# An antibody Fv against a ketosteroid isomerase-like protein

## The starting interface

The starting design was an antibody Fv lying across a helix, a strand and neighboring loops of a ketosteroid isomerase-like protein from Actinomycetes. All structures and binding outcomes here were predicted by computer, not measured. Numbering runs sequentially along each chain.

Target: MTTSHDDPTQVVKALVAAFNGDDLAAIEGLYEPDSVLIPRAGMEPVSGPDRMAGFARLRELGLPMKAEVRHSYIVDGIALLVVDWSIQGTAPDGREMNLSGTGTDVFRRGADGTWRYLIDNPDGGA

Starting design: VH: EVQLVESGGGLVQPGGSLRLSCAASGFTLRYFDIHWVRQAPGKGLEWVASIDPYNGKTSYADSVKGRFTISADTSKNTAYLQMNSLRAEDTAVYYCARAILYLIDYWGQGTLVTVSS VL: DIQMTQSPSSLSASVGDRVTITCRASQSIGNYLAWYQQKPGKAPKLLIYSASTLQSGVPSRFSGSRSGTDFTLTISSLQPEDFATYYCQQDYGYPFTFGQGTKVEIK

Computed backbone of the complex, before any changes:
Amino acid sequence: MTTSHDDPTQVVKALVAAFNGDDLAAIEGLYEPDSVLIPRAGMEPVSGPDRMAGFARLRELGLPMKAEVRHSYIVDGIALLVVDWSIQGTAPDGREMNLSGTGTDVFRRGADGTWRYLIDNPDGGA
Amino acid sequence: EVQLVESGGGLVQPGGSLRLSCAASGFTLRYFDIHWVRQAPGKGLEWVASIDPYNGKTSYADSVKGRFTISADTSKNTAYLQMNSLRAEDTAVYYCARAILYLIDYWGQGTLVTVSS
Amino acid sequence: DIQMTQSPSSLSASVGDRVTITCRASQSIGNYLAWYQQKPGKAPKLLIYSASTLQSGVPSRFSGSRSGTDFTLTISSLQPEDFATYYCQQDYGYPFTFGQGTKVEIK
């Protein structure tokens, strides 16, 4: 759950586990300090605090996240992953929700061998 | 159950002011974007303003920028639209709406604002 | 600003007809398009989001599709309760914009 050392796919799995476990601090640890998130295709990137606010807002739905890595490309400590994700189910108020997308996410391998998000691009496959 | 209840509409003279309220229940306002969308009689829908109550960021349509101010009081679970320098073309039913990831998923019943001499 | 051009502005149809309403965005908006139904004196109701995803509780005769910047709402077999005004809206970014609406009337 906490860290992947050899496979950026494990970072995606850790994100899903931390989100579903309501562990926002663990989510933050999966990101490089200089990382950015692109909220929508073509929009200006946002930094850590706005990213974490976004996760807190999504968690308020009370629905689980799922993610499946479709493709993984690794060159020299940089990885590009194509990730199909969803947040769906029946919310506590009884409403069905189906939010989904395809991300094109970039990861960087640190000196300690740990992969972390560098560019979180959740709608990159739009 | 999610509810949004608008209030504060009424008749006002050109150049006047009104403050609309949007009382939210069934969800925590802080975690959802709130929009005001208006509809002039017999006309279509026009987005007016939005607020992200989590960080206070606001956005406005050009037609109201400088005259309208959207705000939120998370302790009262209520959003507001302060409308100043009102014009006849501001006459509309004003809807409050909730959004997640920009998607509007719940609308209030609307409150009528009439700007007339 | 992203303009949403909706057509037709009105149409007349009979129960059982297939109805198609189109909406064109002035720039790429991906799948960030919603369709709303509004009956007289009522607030709009979300039908379709993300261009093609049916909202919970909406009948399966409603569908949405996208081709580039062209978006289509289809009602496969019009029912009496479907006579209403329909709006598209881009939710890609601010300022959010709506199409001008399509009034669907009984023939």

The Fv met three target arginines with acidic side chains. Heavy-chain D33 and D52 paired with R57 on the helix, heavy-chain D105 with R95 on the strand, and light-chain D91 with R40 in a loop. At the tip of CDR-H3, heavy-chain I100, L101 and Y102 lay against target L61, L58 and M43, respectively.

Each trial was compared with the template, meaning the best design up to that point.

## The CDR-H3 tip and the target's R40 loop

Trial 1 made heavy-chain L101Y. The leucine had rested on target L58 and formed a backbone hydrogen bond with target R40. The change appeared detrimental to predicted binding and was dropped. Tyrosine kept both contacts and added a hydrogen bond to the backbone of target P39, so the contacts did not explain the loss. A polar hydroxyl may have been costly to bury here.

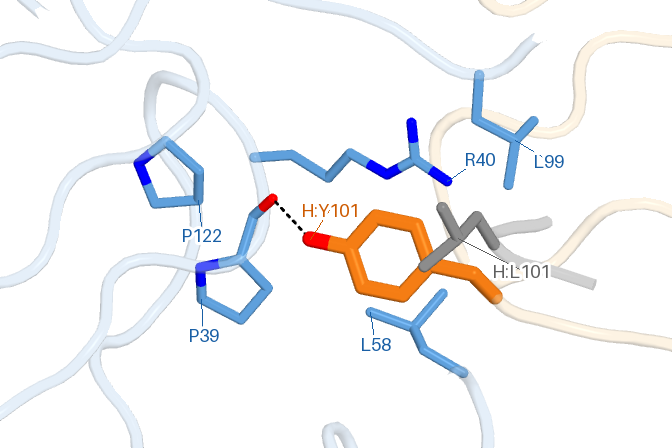
Heavy-chain L101Y near target P39, R40 and L58, with the old side chain gray, the new one orange and target residues blue. These views use one predicted model apiece and draw its polar contacts as dashes; the discussion ignores those that don't recur across predictions.

Trial 2 combined heavy-chain Y31E/Y54I/D105Y with light-chain Y32D. Heavy-chain Y31 had touched target R57 and E60, Y54 had touched target A53, and D105 had paired with target R95. Light-chain Y32 had lain against target R40 and hydrogen-bonded to target D123. What followed was severe impairment of modelled binding, with no reliable placement of the Fv. Putting acids beside target E60 and D123 may have caused repulsion, but no single change could be blamed.

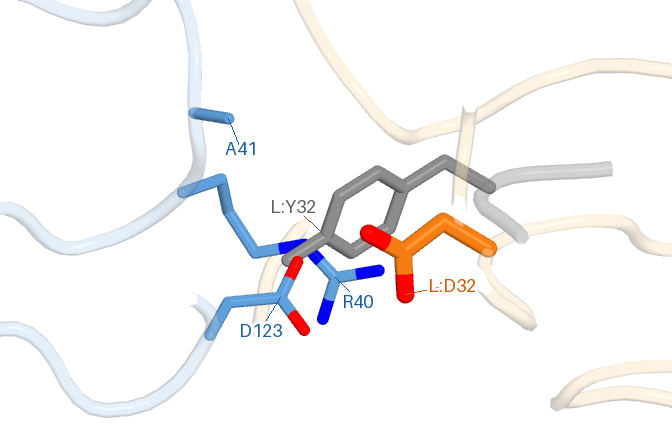
Light-chain Y32D with target R40, A41 and D123.

Trial 3 made light-chain D91R, at a residue that had held target R40 by a salt bridge and a backbone hydrogen bond. Predicted binding under this change was badly impaired, and the model could not settle on a complex. The likely reason was that an attractive charge pair had become two arginines facing each other.

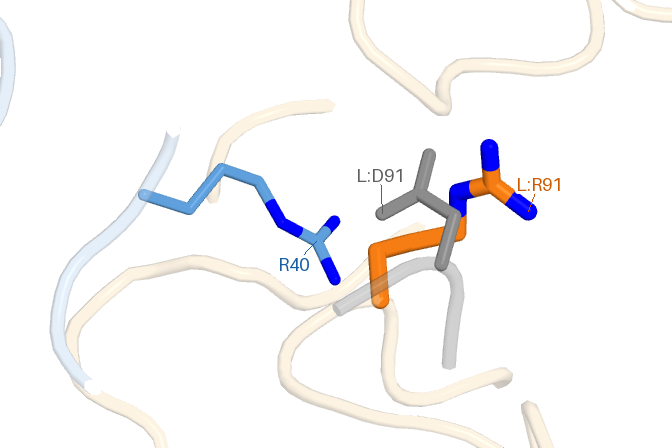
Light-chain D91R with target R40.

Trial 4 made heavy-chain Y31R/Y102T. Y31 had covered target R57 and E60, and Y102 had covered target R40 and M43. Per the model, the pair probably impaired recognition of the target greatly, and no trustworthy arrangement emerged. Each change removed a broad ring from against an arginine, and either could have been responsible.

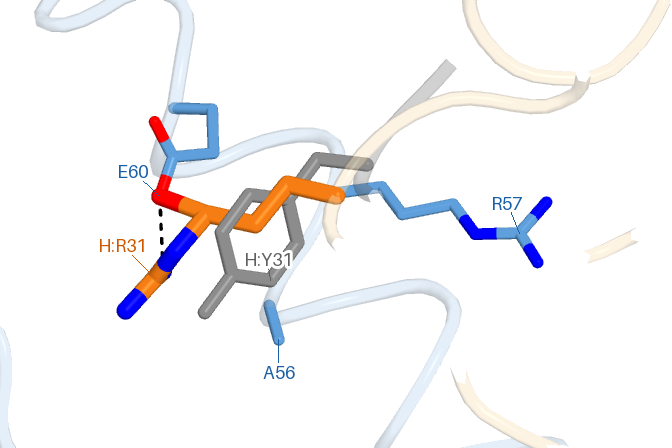
Heavy-chain Y31R with target A56, R57 and E60.

## The edge and center of the contact surface

Trial 5 made light-chain S56D, where serine had touched target E96. My read of the prediction was that affinity probably did not really differ, and the template stayed. Aspartate only grazed target G94, R95 and E96, while heavy-chain L101 picked up target L99. At this edge, the new charge may have stayed largely in solvent.

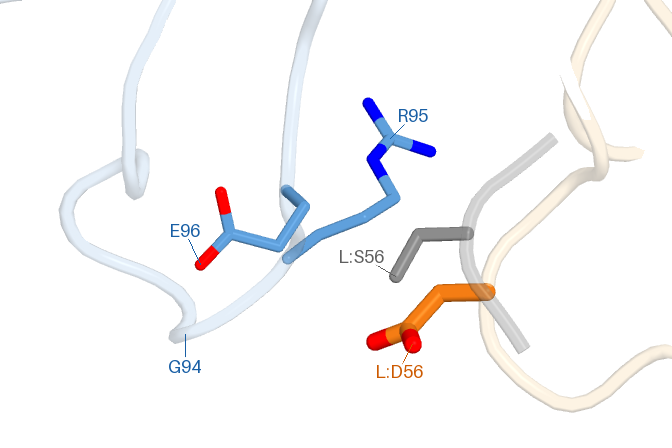
Light-chain S56D with target G94, R95 and E96.

Trial 6 joined heavy-chain I100M to light-chain Y32E. The isoleucine had contacted target L61, and the tyrosine target R40 and D123. The combination appeared highly detrimental to computed binding and left the docking uncertain. As in trial 2, an acid near target D123 was a plausible cause, although the methionine was not tested separately.

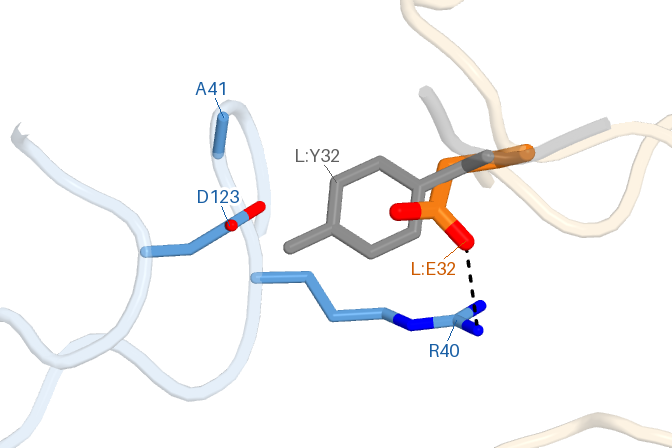
Light-chain Y32E with target R40, A41 and D123.

Trial 7 changed the binder by heavy-chain L101F, again replacing the leucine that met target L58 and R40. The model showed no net effect on binding, and leucine was retained. Phenylalanine lay against target R57 and L58 without the backbone bond to R40, and light-chain S56 lost contact with target E96. Read alongside trial 1, this suggested that the site had room for a ring and that tyrosine's hydroxyl had been the difficulty.

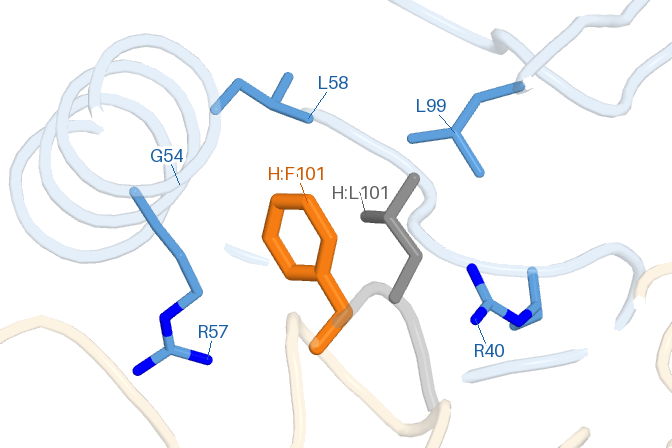
Heavy-chain L101F with target R40, R57, L58 and L99.

Trial 8 combined heavy-chain Y31H/N55S/L101P with light-chain S56T. In that order, the old residues had touched target R57 and E60, D50 (only faintly), R40 and L58, and E96. Modelled binding was sharply impaired, and no dependable complex was found. Proline lacks a backbone NH and could have distorted CDR-H3, but the four changes could not be disentangled.

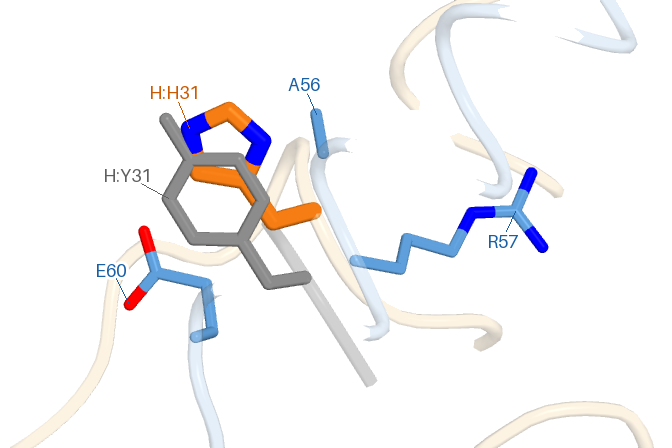
Heavy-chain Y31H with target A56, R57 and E60.

## The charges around target R57 and R95

Trial 9 made heavy-chain D52N/D105E. These aspartates had formed salt bridges with target R57 and R95, respectively. Per the model, the pair probably enhanced recognition, and it became the template.

Heavy-chain N52 hydrogen-bonded to target R57, and E105 kept a salt bridge with target R95. Heavy-chain Y31 gained a backbone hydrogen bond with target R57, and L101 reached target L99. Heavy-chain Y106 lost target R95, and light-chain Y92 lost its hydrogen bond to target A41. With heavy-chain D33 already present, target R57 may not have needed a second acid, though neither change was isolated.

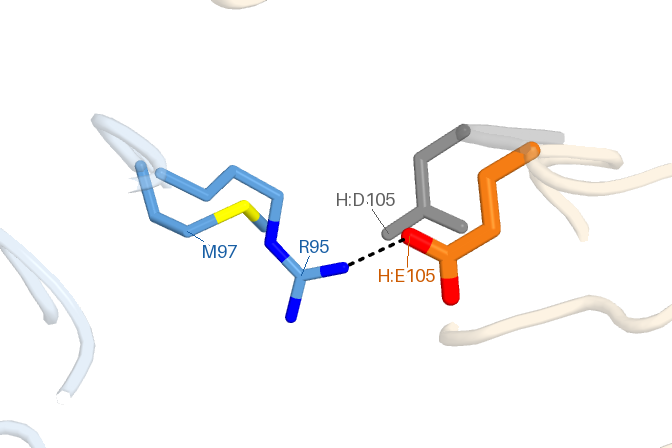
Heavy-chain D105E with target R95 and M97.

Trial 10 made heavy-chain R98Q, at an arginine that had sat close to target R95. I read the prediction as a probable gain in affinity, and the change was carried forward. Glutamine made only marginal contact with target R95. Meanwhile, heavy-chain F32 met target L61, heavy-chain I100 met target M97, and light-chain D91 showed its salt bridge to target R40. Removing repulsion between two positive charges probably let the surfaces fit together better.

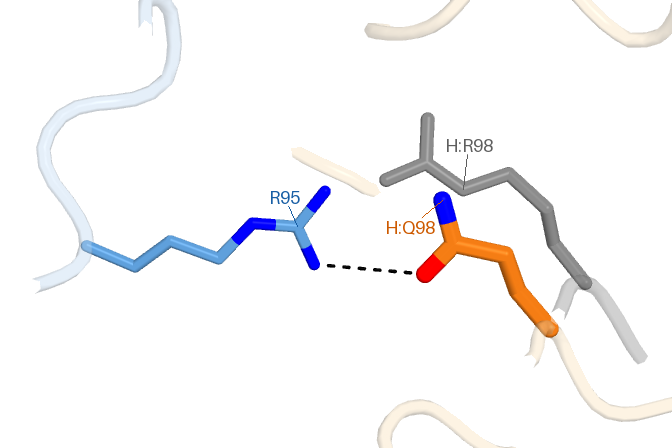
Heavy-chain R98Q with target R95.

## The aromatic residues and their neighbors

Trial 11 paired heavy-chain Y54F with light-chain Y32N. In the current template, the first tyrosine lay on target A53, A56 and R57, and the second engaged target R40 and D123. The pair appeared strongly detrimental to predicted binding and was discarded.

Phenylalanine touched only target A53. Asparagine still met target R40 and hydrogen-bonded to both R40 and D123. Heavy-chain L101 lost its backbone bond to target R40, and light-chain Y92 lost target G42, while light-chain T53 gained target N98. New hydrogen bonds apparently did not make up for reduced packing, but either change could have caused the loss.

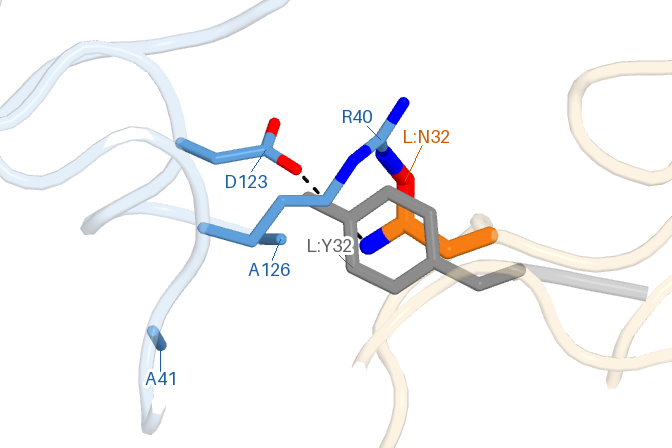
Light-chain Y32N with target R40, A41 and D123.

Trial 12 changed the binder by heavy-chain Y31K/K57F/Q98R/I100V. Y31 had engaged target R57 and E60, while heavy-chain K57 had no consistent partner. Q98 had brushed target R95, and I100 had lain against target R95 and M97. A large impairment of computed binding followed, without a credible bound structure. Restoring arginine presumably revived the repulsion removed in trial 10, and the other changes may have added to the cost.

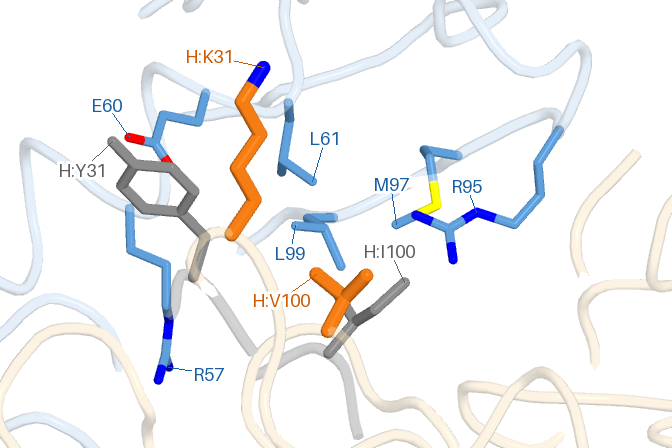
Heavy-chain I100V and Y31K with target R57, E60, L61, R95 and M97.

Trial 13 combined heavy-chain F32Y/E105D/Y106E with light-chain Y92S. Heavy-chain F32 had touched target L61, E105 was by now only grazing target R95, and Y106 was back against R95. Light-chain Y92 had contacted target A41 and G42. Predicted binding under this set was improved, and it became the template.

Heavy-chain Y32 lay against target E60, and the restored D105 formed a salt bridge with target R95. Heavy-chain E106 and light-chain S92 made only light contact, and heavy-chain L101 lost its backbone bond to target R40 and its contact with target L99. A more negative surface near target R95 may have helped, but the credit belonged to the set as a whole.

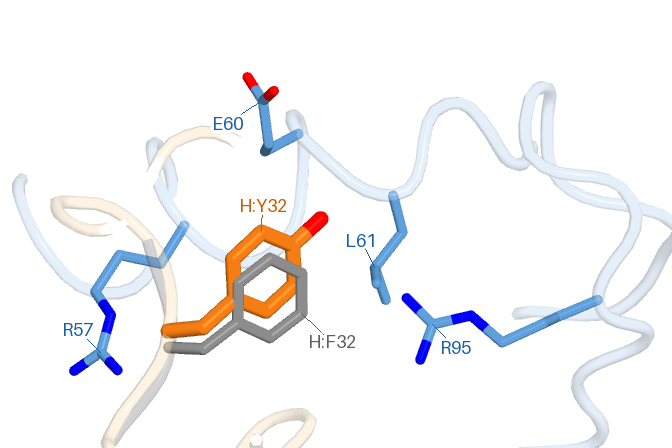
Heavy-chain F32Y with target R57, E60, L61 and R95.

Trial 14 made light-chain Y32I. The tyrosine had lain against target R40 and D123, hydrogen-bonding to D123 and the backbone of target A41. Per the model, the change probably impaired recognition severely, and it was not kept.

Isoleucine touched only target R40. Heavy-chain L101 regained its two lost contacts and light-chain S92 bonded to the backbone of target A41, without offsetting the loss. Together with the acidic and amide variants, this suggested that the position needed both tyrosine's broad ring and its hydroxyl.

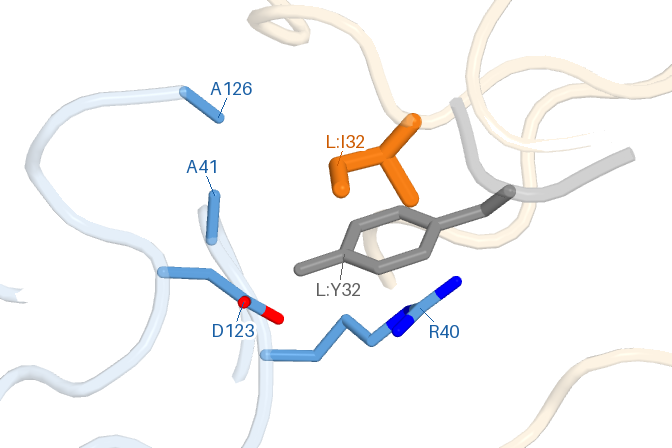
Light-chain Y32I with target R40, A41 and D123.

## The whole complex

The best design came from trial 13: VH: EVQLVESGGGLVQPGGSLRLSCAASGFTLRYYDIHWVRQAPGKGLEWVASINPYNGKTSYADSVKGRFTISADTSKNTAYLQMNSLRAEDTAVYYCAQAILYLIDEWGQGTLVTVSS VL: DIQMTQSPSSLSASVGDRVTITCRASQSIGNYLAWYQQKPGKAPKLLIYSASTLQSGVPSRFSGSRSGTDFTLTISSLQPEDFATYYCQQDSGYPFTFGQGTKVEIK

It differed from the start by heavy-chain F32Y/D52N/R98Q/Y106E and light-chain Y92S, with heavy-chain position 105 back at aspartate. Its predicted binding was far better than the starting design's, although confidence in the modelled interface was only moderate.

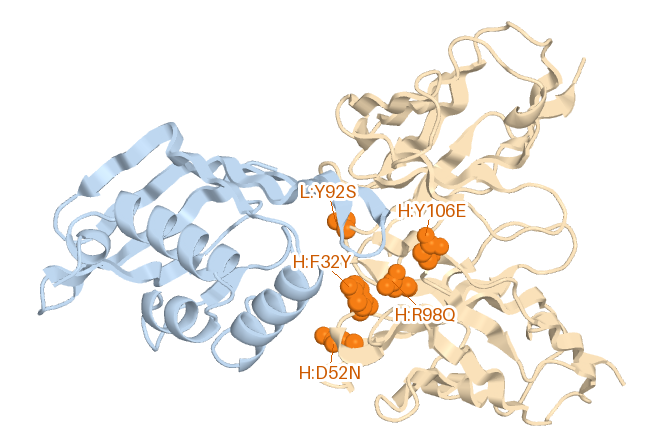
The final complex, with the target pale blue, the binder pale orange and side chains that differ from the start as orange spheres.

## What the target wanted

The predictions favored an acidic partner for each of the three target arginines: light-chain D91 for R40, heavy-chain D33 for R57, and heavy-chain D105 for R95. Of these, only D91 was changed on its own. Neutral amides suited the neighboring positions, with heavy-chain N52 bonding to target R57 and Q98, in the final design, to target R95.

They also favored tyrosine at light-chain 32 and a nonpolar side chain, leucine or phenylalanine, at heavy-chain 101 against target L58. Heavy-chain Y31, Y54, I100 and Y102 supplied further packing and seemed worth keeping, though they were replaced only in combinations. Light-chain 56 accepted either serine or aspartate.

The clearest things to avoid, by these predictions, were arginine at light-chain 91 or heavy-chain 98, tyrosine at heavy-chain 101, and loss of the light-chain tyrosine spanning target R40 and D123.